The exposed edge of a β-sheet poses a particular chemical problem. Its backbone offers hydrogen bonds that water can already satisfy, so a binder must match their geometry while also suiting the oily and charged side chains nearby. Our target, a bacterial acyl-CoA thioesterase, presents such an edge beside a hydrophobic patch.

Here is the target: MGALTNTRRVRIEWGDCDPMGIVFFPRYLAMFDASTHYLFERALGLNKYRAMQAYDFAGMPLVDVRARFLLPSRFGDDVDIESNIGEFRRSSFVVEHRLRKGDALAVECFETRVWIRRNPDQPNEMQSQPVPDDVKAKFEVS

And here is our starting minibinder, 73 residues long: GSITIRLTIEDLGEVDKDGRRLYRATFRIYRNDDGVATLILRVTYRANSLDHVRDMSEYLIRKHGADEFIDEN

Predicted complex (target, then binder):
């Protein structure tokens, strides 16, 4: 499967860093969460609100995060975050993130998320469901 | 329901390229509803600094509104 990939450039700011100017590791998770949403926005061509209406979609919460922190990032670095869906499972999916400083891989992250729908006939009922085939198709590159 | 976070740290018996000891830090976040604990998120990563594991702990506690944090090490 050829996977749609989104890349965004992020400038490391003081608010991302410890007093020595090195990124606090937890800030990377926030960066990757944002990149997941930008990847979906690119794939679907819709902001989150409109995607929720168009695809009967209520959310995609994290259920697992695995990360490898290979090189530190520092205040003032420009990093590129590259994201793609690595795998669709029955009712979950894996988003892969690679944070690079130039050509060097600094952080690798794998998010496992579930696709949540709200039942329009019973709006208090929210359940995981398989990712719809028409959604999955948006992440393929021919 | 209340939120519990459990931390385990495993010494991997390895060092990184700079000679720092490598650990596997695992955070398990549970939601307790009516006496049943459900694992809602697991965060696992290789760490070369226990100070950064503490920083991750503080972040996850705040993000999830943890009522209880258990360091199992």
């Amino acid at each position: 499967m050829g996977a749609l990939t989104n890349t965004r450039r992020v400038r490391i700011e003081w608010g991302d860093c410890d007093p020595m100017g090195i990124v606090f590791f937890p800030r990377y998770l926030a960066m990757f969460d944002a990149s997941t949403h930008y990847l979906f926005e690119r794939a679907l061509g819709l902001n989150k609100y409109r995607a929720m209406q168009a695809y009967d979609f209520a959310g995609m919460p994290l259920v697992d995060v695995r990360a490898r922190f290979l090189l530190p990032s520092r205040f003032g670095d420009d990093v590129d975050i590259e994201s793609n869906i690595g795998e669709f499972r029955r009712s979950s999916f894996v988003v892969e993130h690679r944070l690079r400083k130039g050509d060097a891989l600094a952080v690798e992250c794998f998010e496992t998320r579930v696709w949540i729908r709200r039942n329009p006939d019973q709006p208090n009922e929210m359940q995981s469901q398989p990712v719809p085939d028409d959604v999955k198709a948006k992440f393929e590159v021919s | 329901g209340s939120i519990t976070i459990r931390l385990t740290i495993e010494d991997l018996g390895e060092v990184d390229k700079d000679g720092r000891r490598l650990y596997r830090a695992t955070f398990r976040i549970y939601r307790n509803d009516d006496g049943v604990a459900t694992l809602i998120l697991r965060v696992t990563y290789r760490a070369n600094s226990l100070d950064h594991v503490r920083d991750m702990s503080e972040y996850l506690i705040r993000k999830h509104g943890a009522d209880e944090f258990i360091d199992e090490n």

Every structure and every effect on binding we discuss is predicted by computation, not measured. At the start, the binder's third strand pairs with the target's Val63, Val65 and Ala67, while its helix covers the target's Phe24, Phe25, Pro26 and Leu29. Each trial alters the best design so far, and its swaps carry forward only if they improve on it.

## Trial 1: Thr44Val

We begin with Thr44Val, which gives a far poorer predicted binder. The binder's Thr44, in the third strand, makes backbone hydrogen bonds with target Val65 and Ala67; with valine, the binder has no reliable placement. The two side chains are nearly the same shape, which suggests that the hydroxyl matters, though backbone bonds alone cannot tell us why.

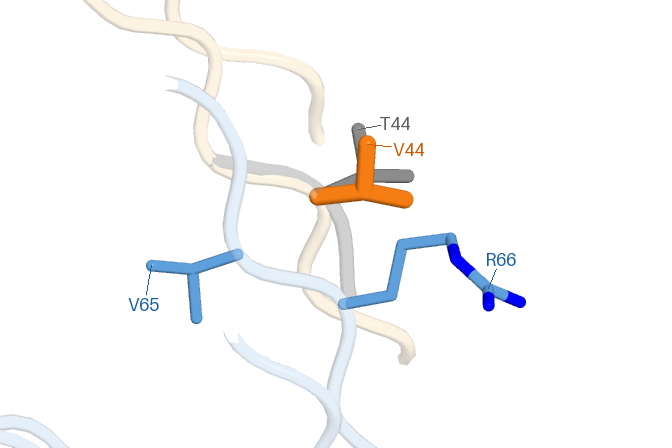
Thr44Val is laid onto the earlier design's pose, with the old side chain gray, the new one orange, and target Val65 and Arg66 blue. Here and below, any dashes link polar atoms that lie close in one sampled model; the description keeps to bonds found in a majority of the models.

## Trial 2: Met56Val

With Met56Val, in the helix, we have a poorer predicted binder. Methionine lies against target Phe25, Pro26 and Leu29, whereas the valine variant cannot be placed with confidence. A short, branched side chain may be unable to reach into this patch.

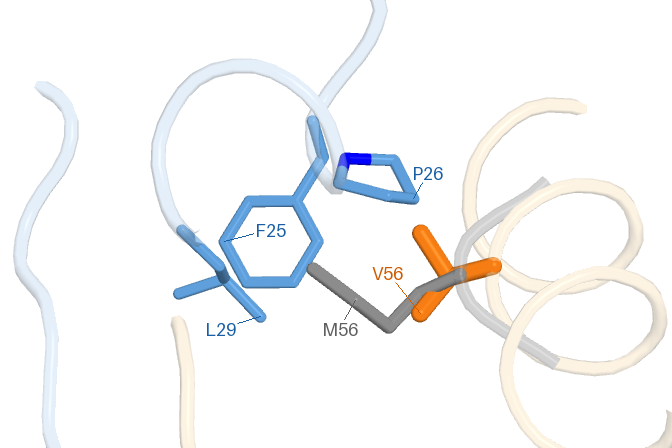
Met56Val is shown with target Phe25, Pro26 and Leu29.

## Trial 3: His52Ser

The His52Ser variant is a much poorer predicted binder. Histidine, one helical turn from the binder's Met56, rests against target Phe25, and with serine the docking becomes uncertain. Serine probably offers too little surface to that aromatic ring.

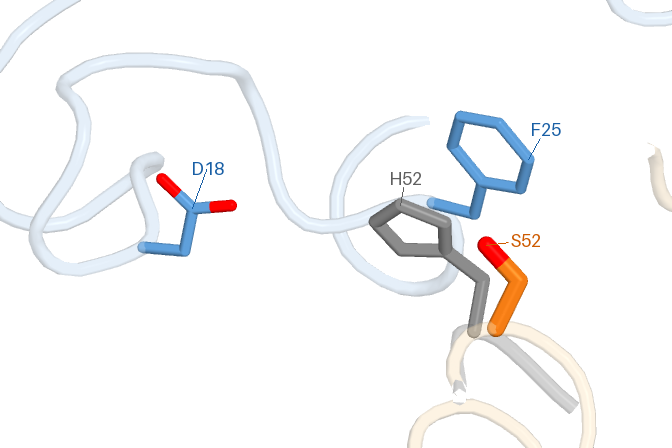
His52Ser is overlaid on the earlier pose, near target Asp18 and Phe25.

## Trial 4: Arg42Phe, Tyr45Ile, Asn48Trp

Together, Arg42Phe, Tyr45Ile and Asn48Trp make a far poorer predicted binder. The binder's Arg42 pairs its backbone with target Val63 and Val65 and forms a salt bridge with Asp64. Its Tyr45 touches target Ala67 and Phe69, while its loop residue Asn48 has no lasting contact. No dependable complex emerges afterward. Phenylalanine cannot make the salt bridge, but we cannot blame any one swap.

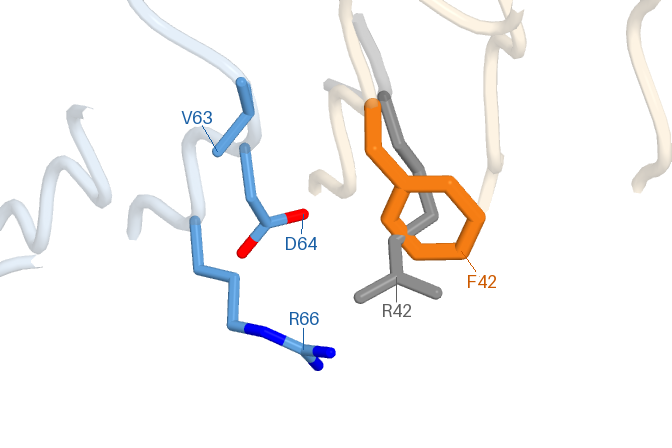
Arg42Phe appears beside target Val63, Asp64 and Arg66.

## Trial 5: Lys17Leu

Lys17Leu, in a binder loop, yields a much poorer predicted binder. The lysine has no consistent contact with the target, yet the variant loses its well-defined placement. The contacts do not explain this result.

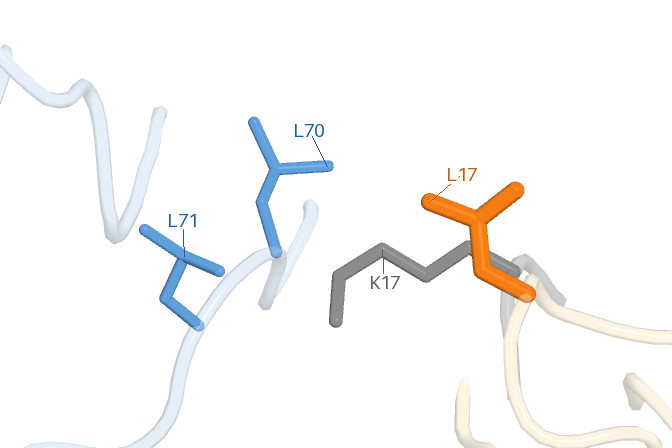
Lys17Leu is superimposed on the earlier pose, with target Leu70 and Leu71.

## Trial 6: Met56Ile

Back in the helix, Met56Ile gives a far poorer predicted binder. Methionine's contacts with target Phe25, Pro26 and Leu29 give way to an uncertain arrangement. Isoleucine, like valine, branches right beside the backbone, which may suit neither the helix nor this patch. Being oily is apparently not enough.

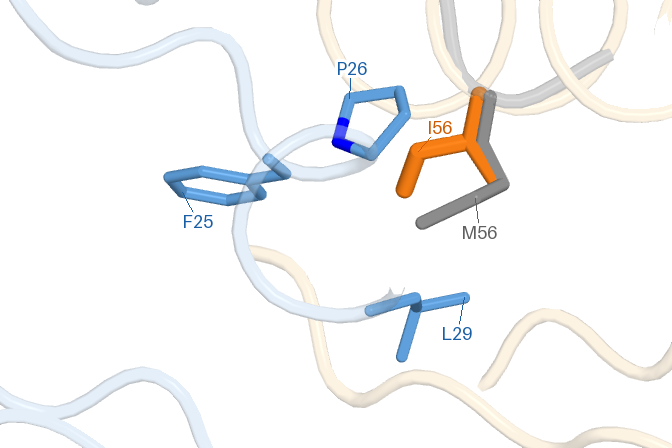
Met56Ile is laid onto the earlier pose beside target Phe25, Pro26 and Leu29.

## Trial 7: Arg42His

Arg42His on its own is a much poorer predicted binder. Arginine pairs with the backbone of target Val63 and Val65 and complements the charge of Asp64; the histidine variant finds no convincing position. Histidine is shorter and mostly neutral, so losing the salt bridge is a plausible cause.

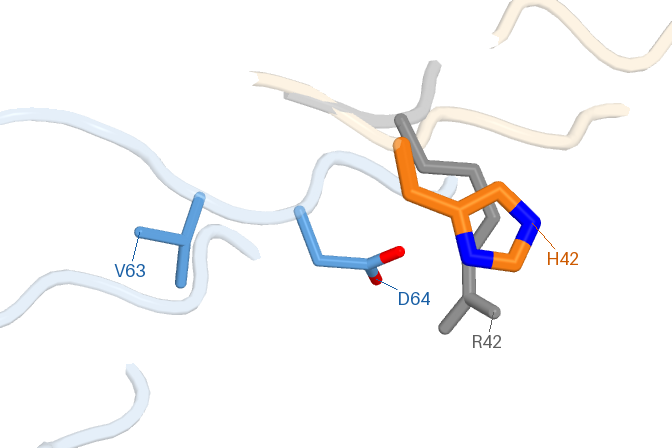
Arg42His is overlaid on the earlier pose, with target Val63 and Asp64.

## Trial 8: Tyr45Arg, Arg46Gln, His52Asn

Combining Tyr45Arg, Arg46Gln and His52Asn produces a far poorer predicted binder. Beforehand, the binder's Tyr45 lies against target Ala67 and Phe69, its Arg46 only grazes them, and its His52 meets target Phe25. Afterward, the docking is unresolved. Putting charged or small polar groups against hydrophobic surface may be costly, but the effects are entangled.

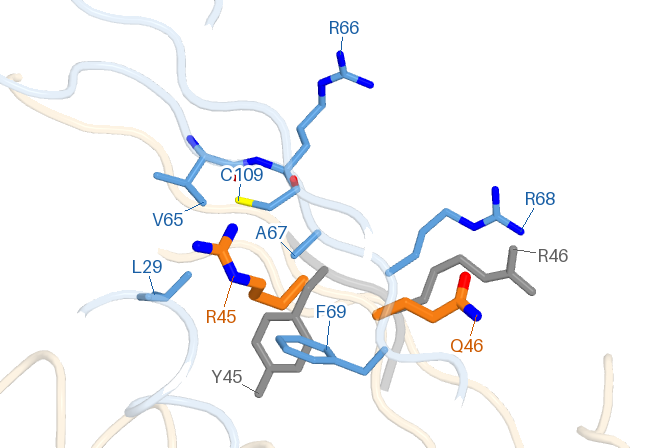
Tyr45Arg and Arg46Gln are set on the earlier pose, among target residues including Ala67, Arg68 and Phe69.

## Trial 9: Arg24Glu

Arg24Glu, in the binder's second strand, gives a better predicted binder. Neither side chain holds a steady contact with the target here, so direct contacts do not explain the gain. Reversing the charge may ease the approach to the target's positive Arg66. We carry Glu24 forward.

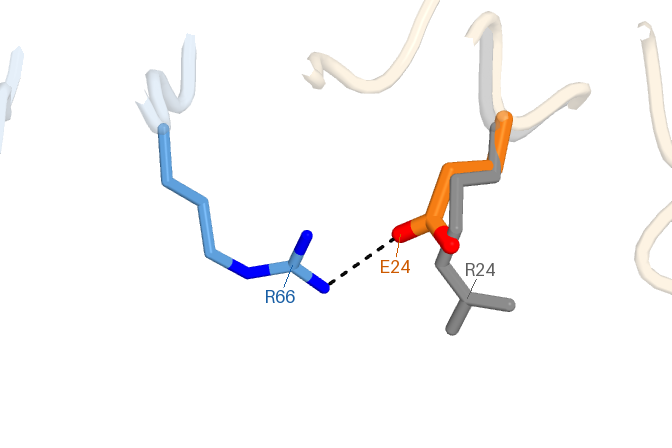
Arg24Glu is shown with target Arg66.

## Trial 10: Glu24Gly, Asp55Leu, Met56Trp

With Glu24Gly, Asp55Leu and Met56Trp, the design is a much poorer predicted binder. The binder's Asp55 normally touches target Phe24, and its Met56 the neighbouring helix, but this variant has no trustworthy placement. Glycine could loosen the second strand, leucine removes a charge, and tryptophan could be too bulky; the trial cannot separate these possibilities.

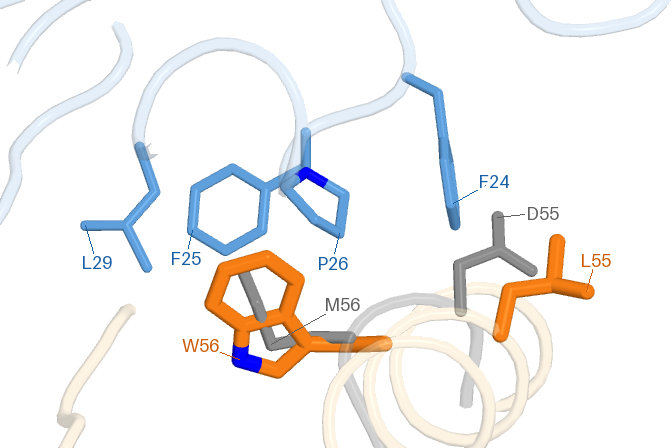
Met56Trp and Asp55Leu appear with target Phe24, Phe25, Pro26 and Leu29.

## Trial 11: Arg46Tyr

Arg46Tyr, in the third strand, makes a poorer predicted binder. Arginine only brushes target Ala67 and Phe69. Tyrosine hydrogen-bonds to target Arg66, lies against Arg66 and Arg68, and pairs its backbone with Ala67. Meanwhile, the binder's Tyr45 loses contact with that alanine. Perhaps accommodating the ring disturbs its neighbour: a residue can gain contacts while the design loses ground.

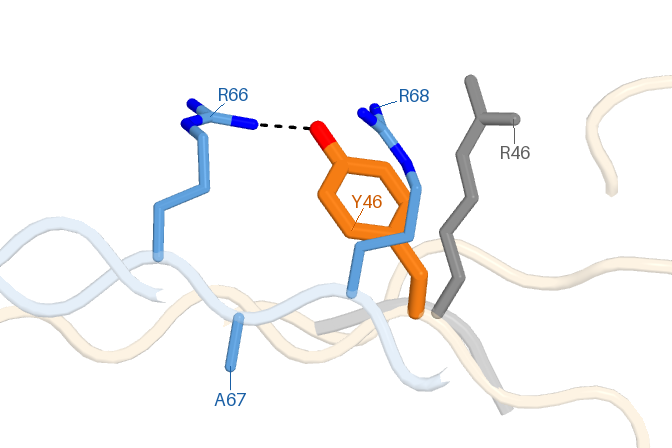
Arg46Tyr is drawn beside target Arg66, Ala67 and Arg68.

## Trial 12: Tyr45Asn

Next door, Tyr45Asn gives a better predicted binder. Going in, the tyrosine touches target Phe25, Ala67 and Phe69; asparagine keeps only Phe69. However, the binder's Arg46 gains a backbone hydrogen bond with target Phe69, suggesting that a smaller side chain lets the strands pair further along. Asn45 joins Glu24 in the best design so far.

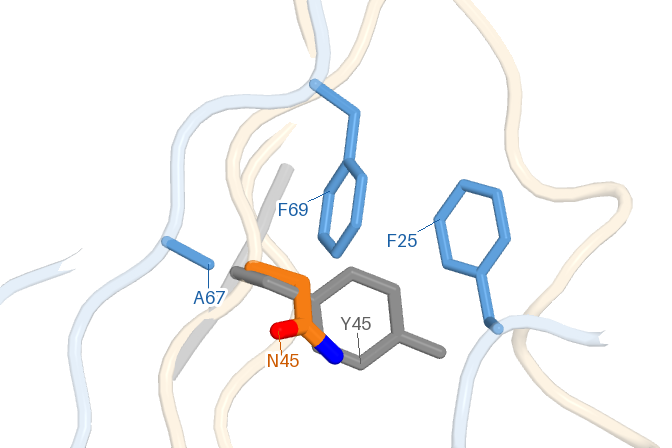
Tyr45Asn is shown with target Phe25, Ala67 and Phe69.

## Trial 13: Leu41Val

The Leu41Val variant is a far poorer predicted binder. Leucine, early in the third strand, nestles against target Leu62, Val63 and Asp64, and with valine the complex is no longer well defined. The shorter side chain probably cannot span that surface.

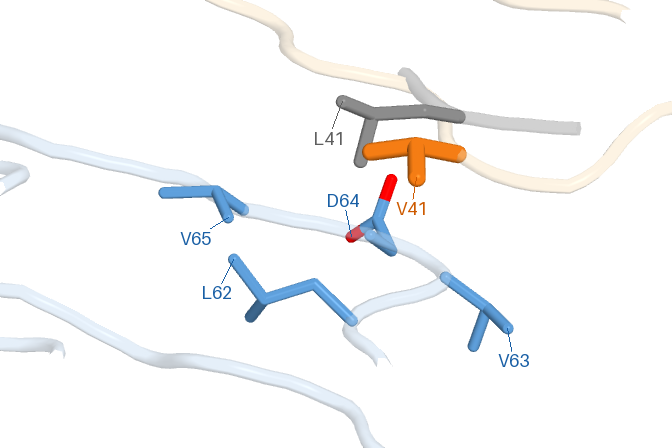
Leu41Val appears with target Leu62, Val63, Asp64 and Val65.

## Trial 14: Leu41Trp, Thr44Leu, His52Asp

Leu41Trp, Thr44Leu and His52Asp together yield a much poorer predicted binder. The original residues respectively cover target Leu62 through Asp64, pair with the target strand while touching Arg66, and meet target Phe25. Their replacements leave the docking in doubt. Extra bulk, a missing hydroxyl or a charge against an aromatic ring could each contribute.

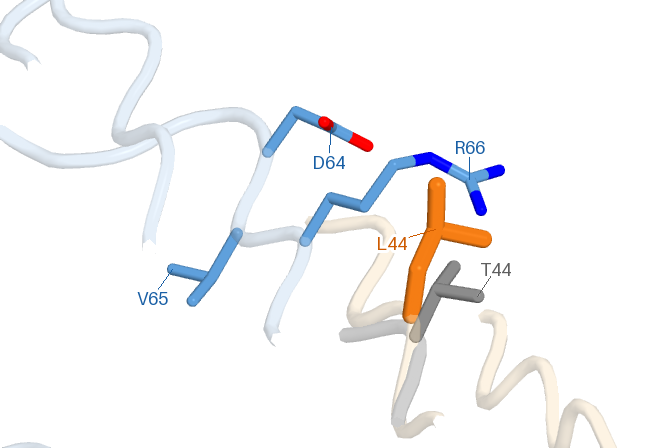
Thr44Leu is superimposed on the earlier pose, near target Asp64, Val65 and Arg66.

## Trial 15: Asn45Ile, Arg46Ile, Ala47Val

Asn45Ile, Arg46Ile and Ala47Val, all in the third strand, make a better predicted binder. Binder position 45 still touches target Phe69. Position 46 keeps its backbone bonds to target Ala67 and Phe69 and its contact with Arg68, but no longer brings a positive charge near that arginine. Position 47 now reaches target Phe25 as well as Phe69, although the binder's Met56 loses Phe25.

Less repulsion, more hydrophobic cover and the preference of β-branched residues for strands may all help, but none is tested alone. All three swaps carry forward.

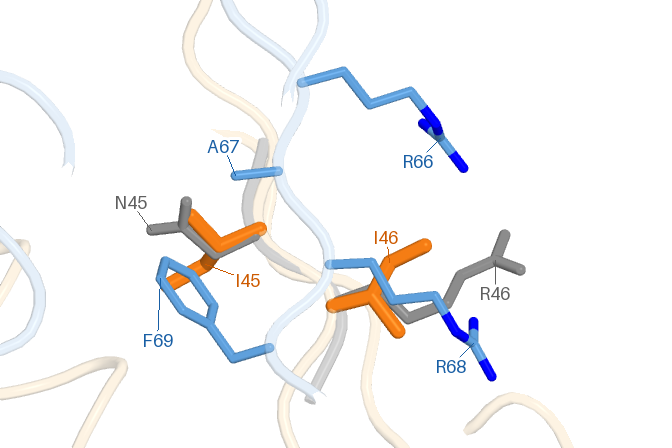
Arg46Ile and Asn45Ile are shown along target Arg66, Ala67, Arg68 and Phe69.

## Trial 16: Glu24Leu, Thr44Ser, Ile45Val

With Glu24Leu, Thr44Ser and Ile45Val, we get a poorer predicted binder. In the best design so far, Glu24 forms a salt bridge with target Arg66, whereas leucine makes no lasting contact. Serine preserves threonine's contacts with the target strand, and valine still meets target Phe69. The lost bridge is the visible difference, though the two smaller side chains may also matter.

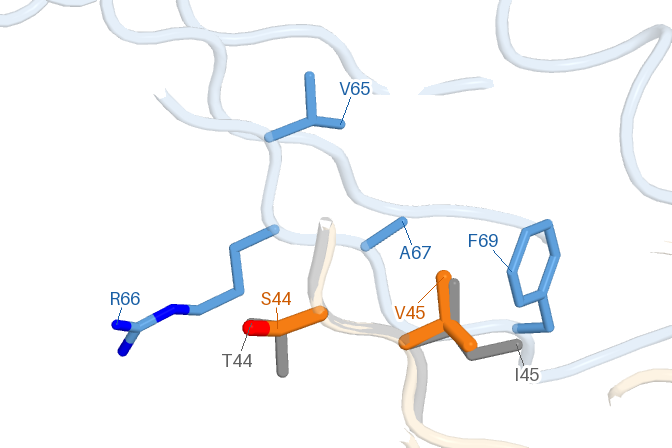
Thr44Ser and Ile45Val appear with target Val65, Arg66, Ala67 and Phe69.

## Trial 17: Met56Phe

Met56Phe gives about as good a predicted binder as before. Methionine touches target Pro26 and Leu29, and phenylalanine adds Phe25 and Phe69. There seems to be room for a flat ring, but the wider contact brings no clear gain, so methionine stays.

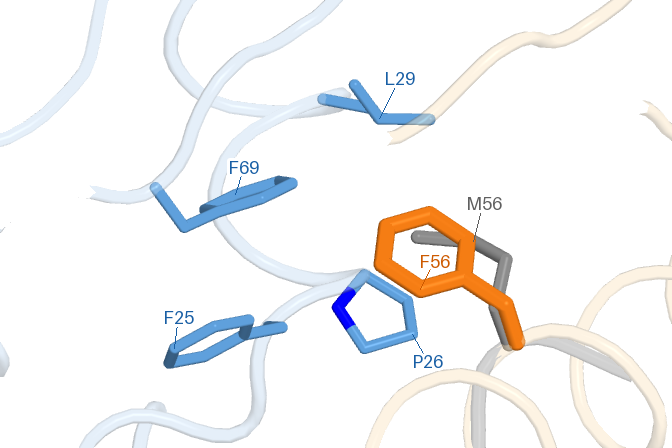
Met56Phe is drawn among target Phe25, Pro26, Leu29 and Phe69.

## Trial 18: Thr44Asp

Thr44Asp makes a poorer predicted binder. Aspartate retains the backbone bonds to target Val65 and Ala67 and touches Arg66, but forms no salt bridge with it. The binder's Arg42 also now sits close to that target arginine. Their repulsion, or aspartate's weak preference for strands, may explain the decline.

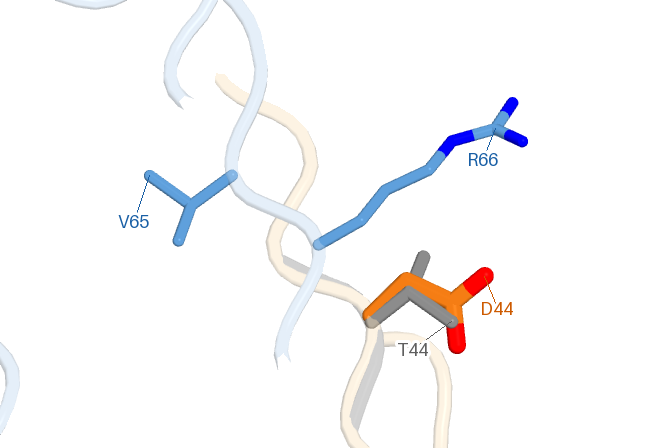
Thr44Asp is shown beside target Val65 and Arg66.

## Trial 19: Leu41Phe, His52Ile, Tyr59Phe

Leu41Phe, His52Ile and Tyr59Phe leave us with a roughly equal predicted binder. Binder position 41 adds target Val65 to its contacts, position 52 adds target Phe69 to Phe25, and position 59 stays against target Pro26. Elsewhere, the binder's Ile45 and Met56 gain target Phe25 and its Asn48 gains Phe69, while its Ile45 and Val47 lose Phe69. These shifts may offset one another, and the swaps are not kept.

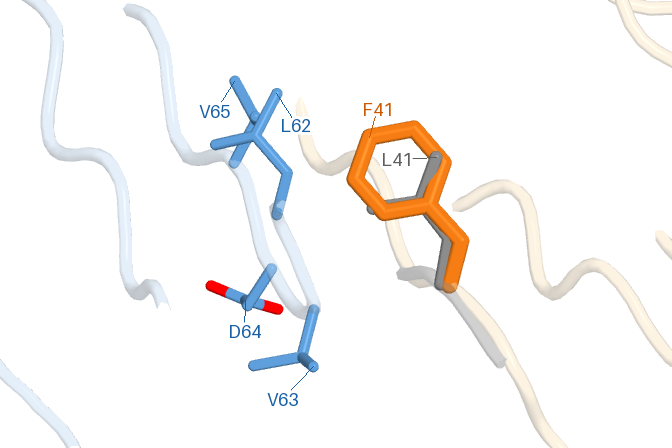
Leu41Phe appears beside target Leu62, Val63, Asp64 and Val65.

## What this target wants

The best design overall comes from trial 15 and is a far better predicted binder than the start. It carries Arg24Glu, Tyr45Ile, Arg46Ile and Ala47Val.

Here is its sequence: GSITIRLTIEDLGEVDKDGRRLYEATFRIYRNDDGVATLILRVTIIVNSLDHVRDMSEYLIRKHGADEFIDEN

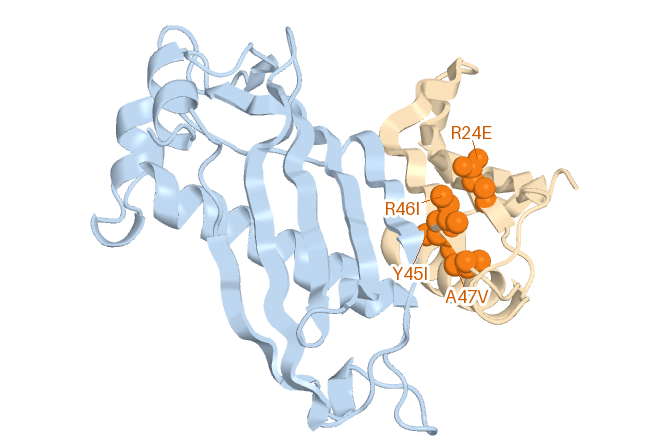
The whole final complex shows the target in pale blue and the binder in pale orange, with side chains that differ from the start as orange spheres.

The predictions favor a binder strand whose positions 42, 44 and 46 pair with the target's backbone from Val63 to Phe69. Along it, they favor leucine at 41, arginine at 42 opposite target Asp64, and threonine at 44. Branched hydrophobic residues do well as a group at 45 to 47, and glutamate at binder position 24 complements target Arg66.

On the binder's helix, His52, Asp55, Met56 and Tyr59 cover the hydrophobic patch. Position 56 accepts methionine or phenylalanine, while phenylalanines at 41 and 59 with isoleucine at 52 are tolerated together.

The predictions disfavor shortening binder position 41, β-branching at 56, serine at 52, and the tested replacements for Arg42, Thr44 and, for unclear reasons, Lys17. They also suggest avoiding tyrosine at 45 or 46 and keeping positive charge away from target Arg66 and Arg68. Above all, they favor continuous strand pairing with compatible charges over simply adding contacts.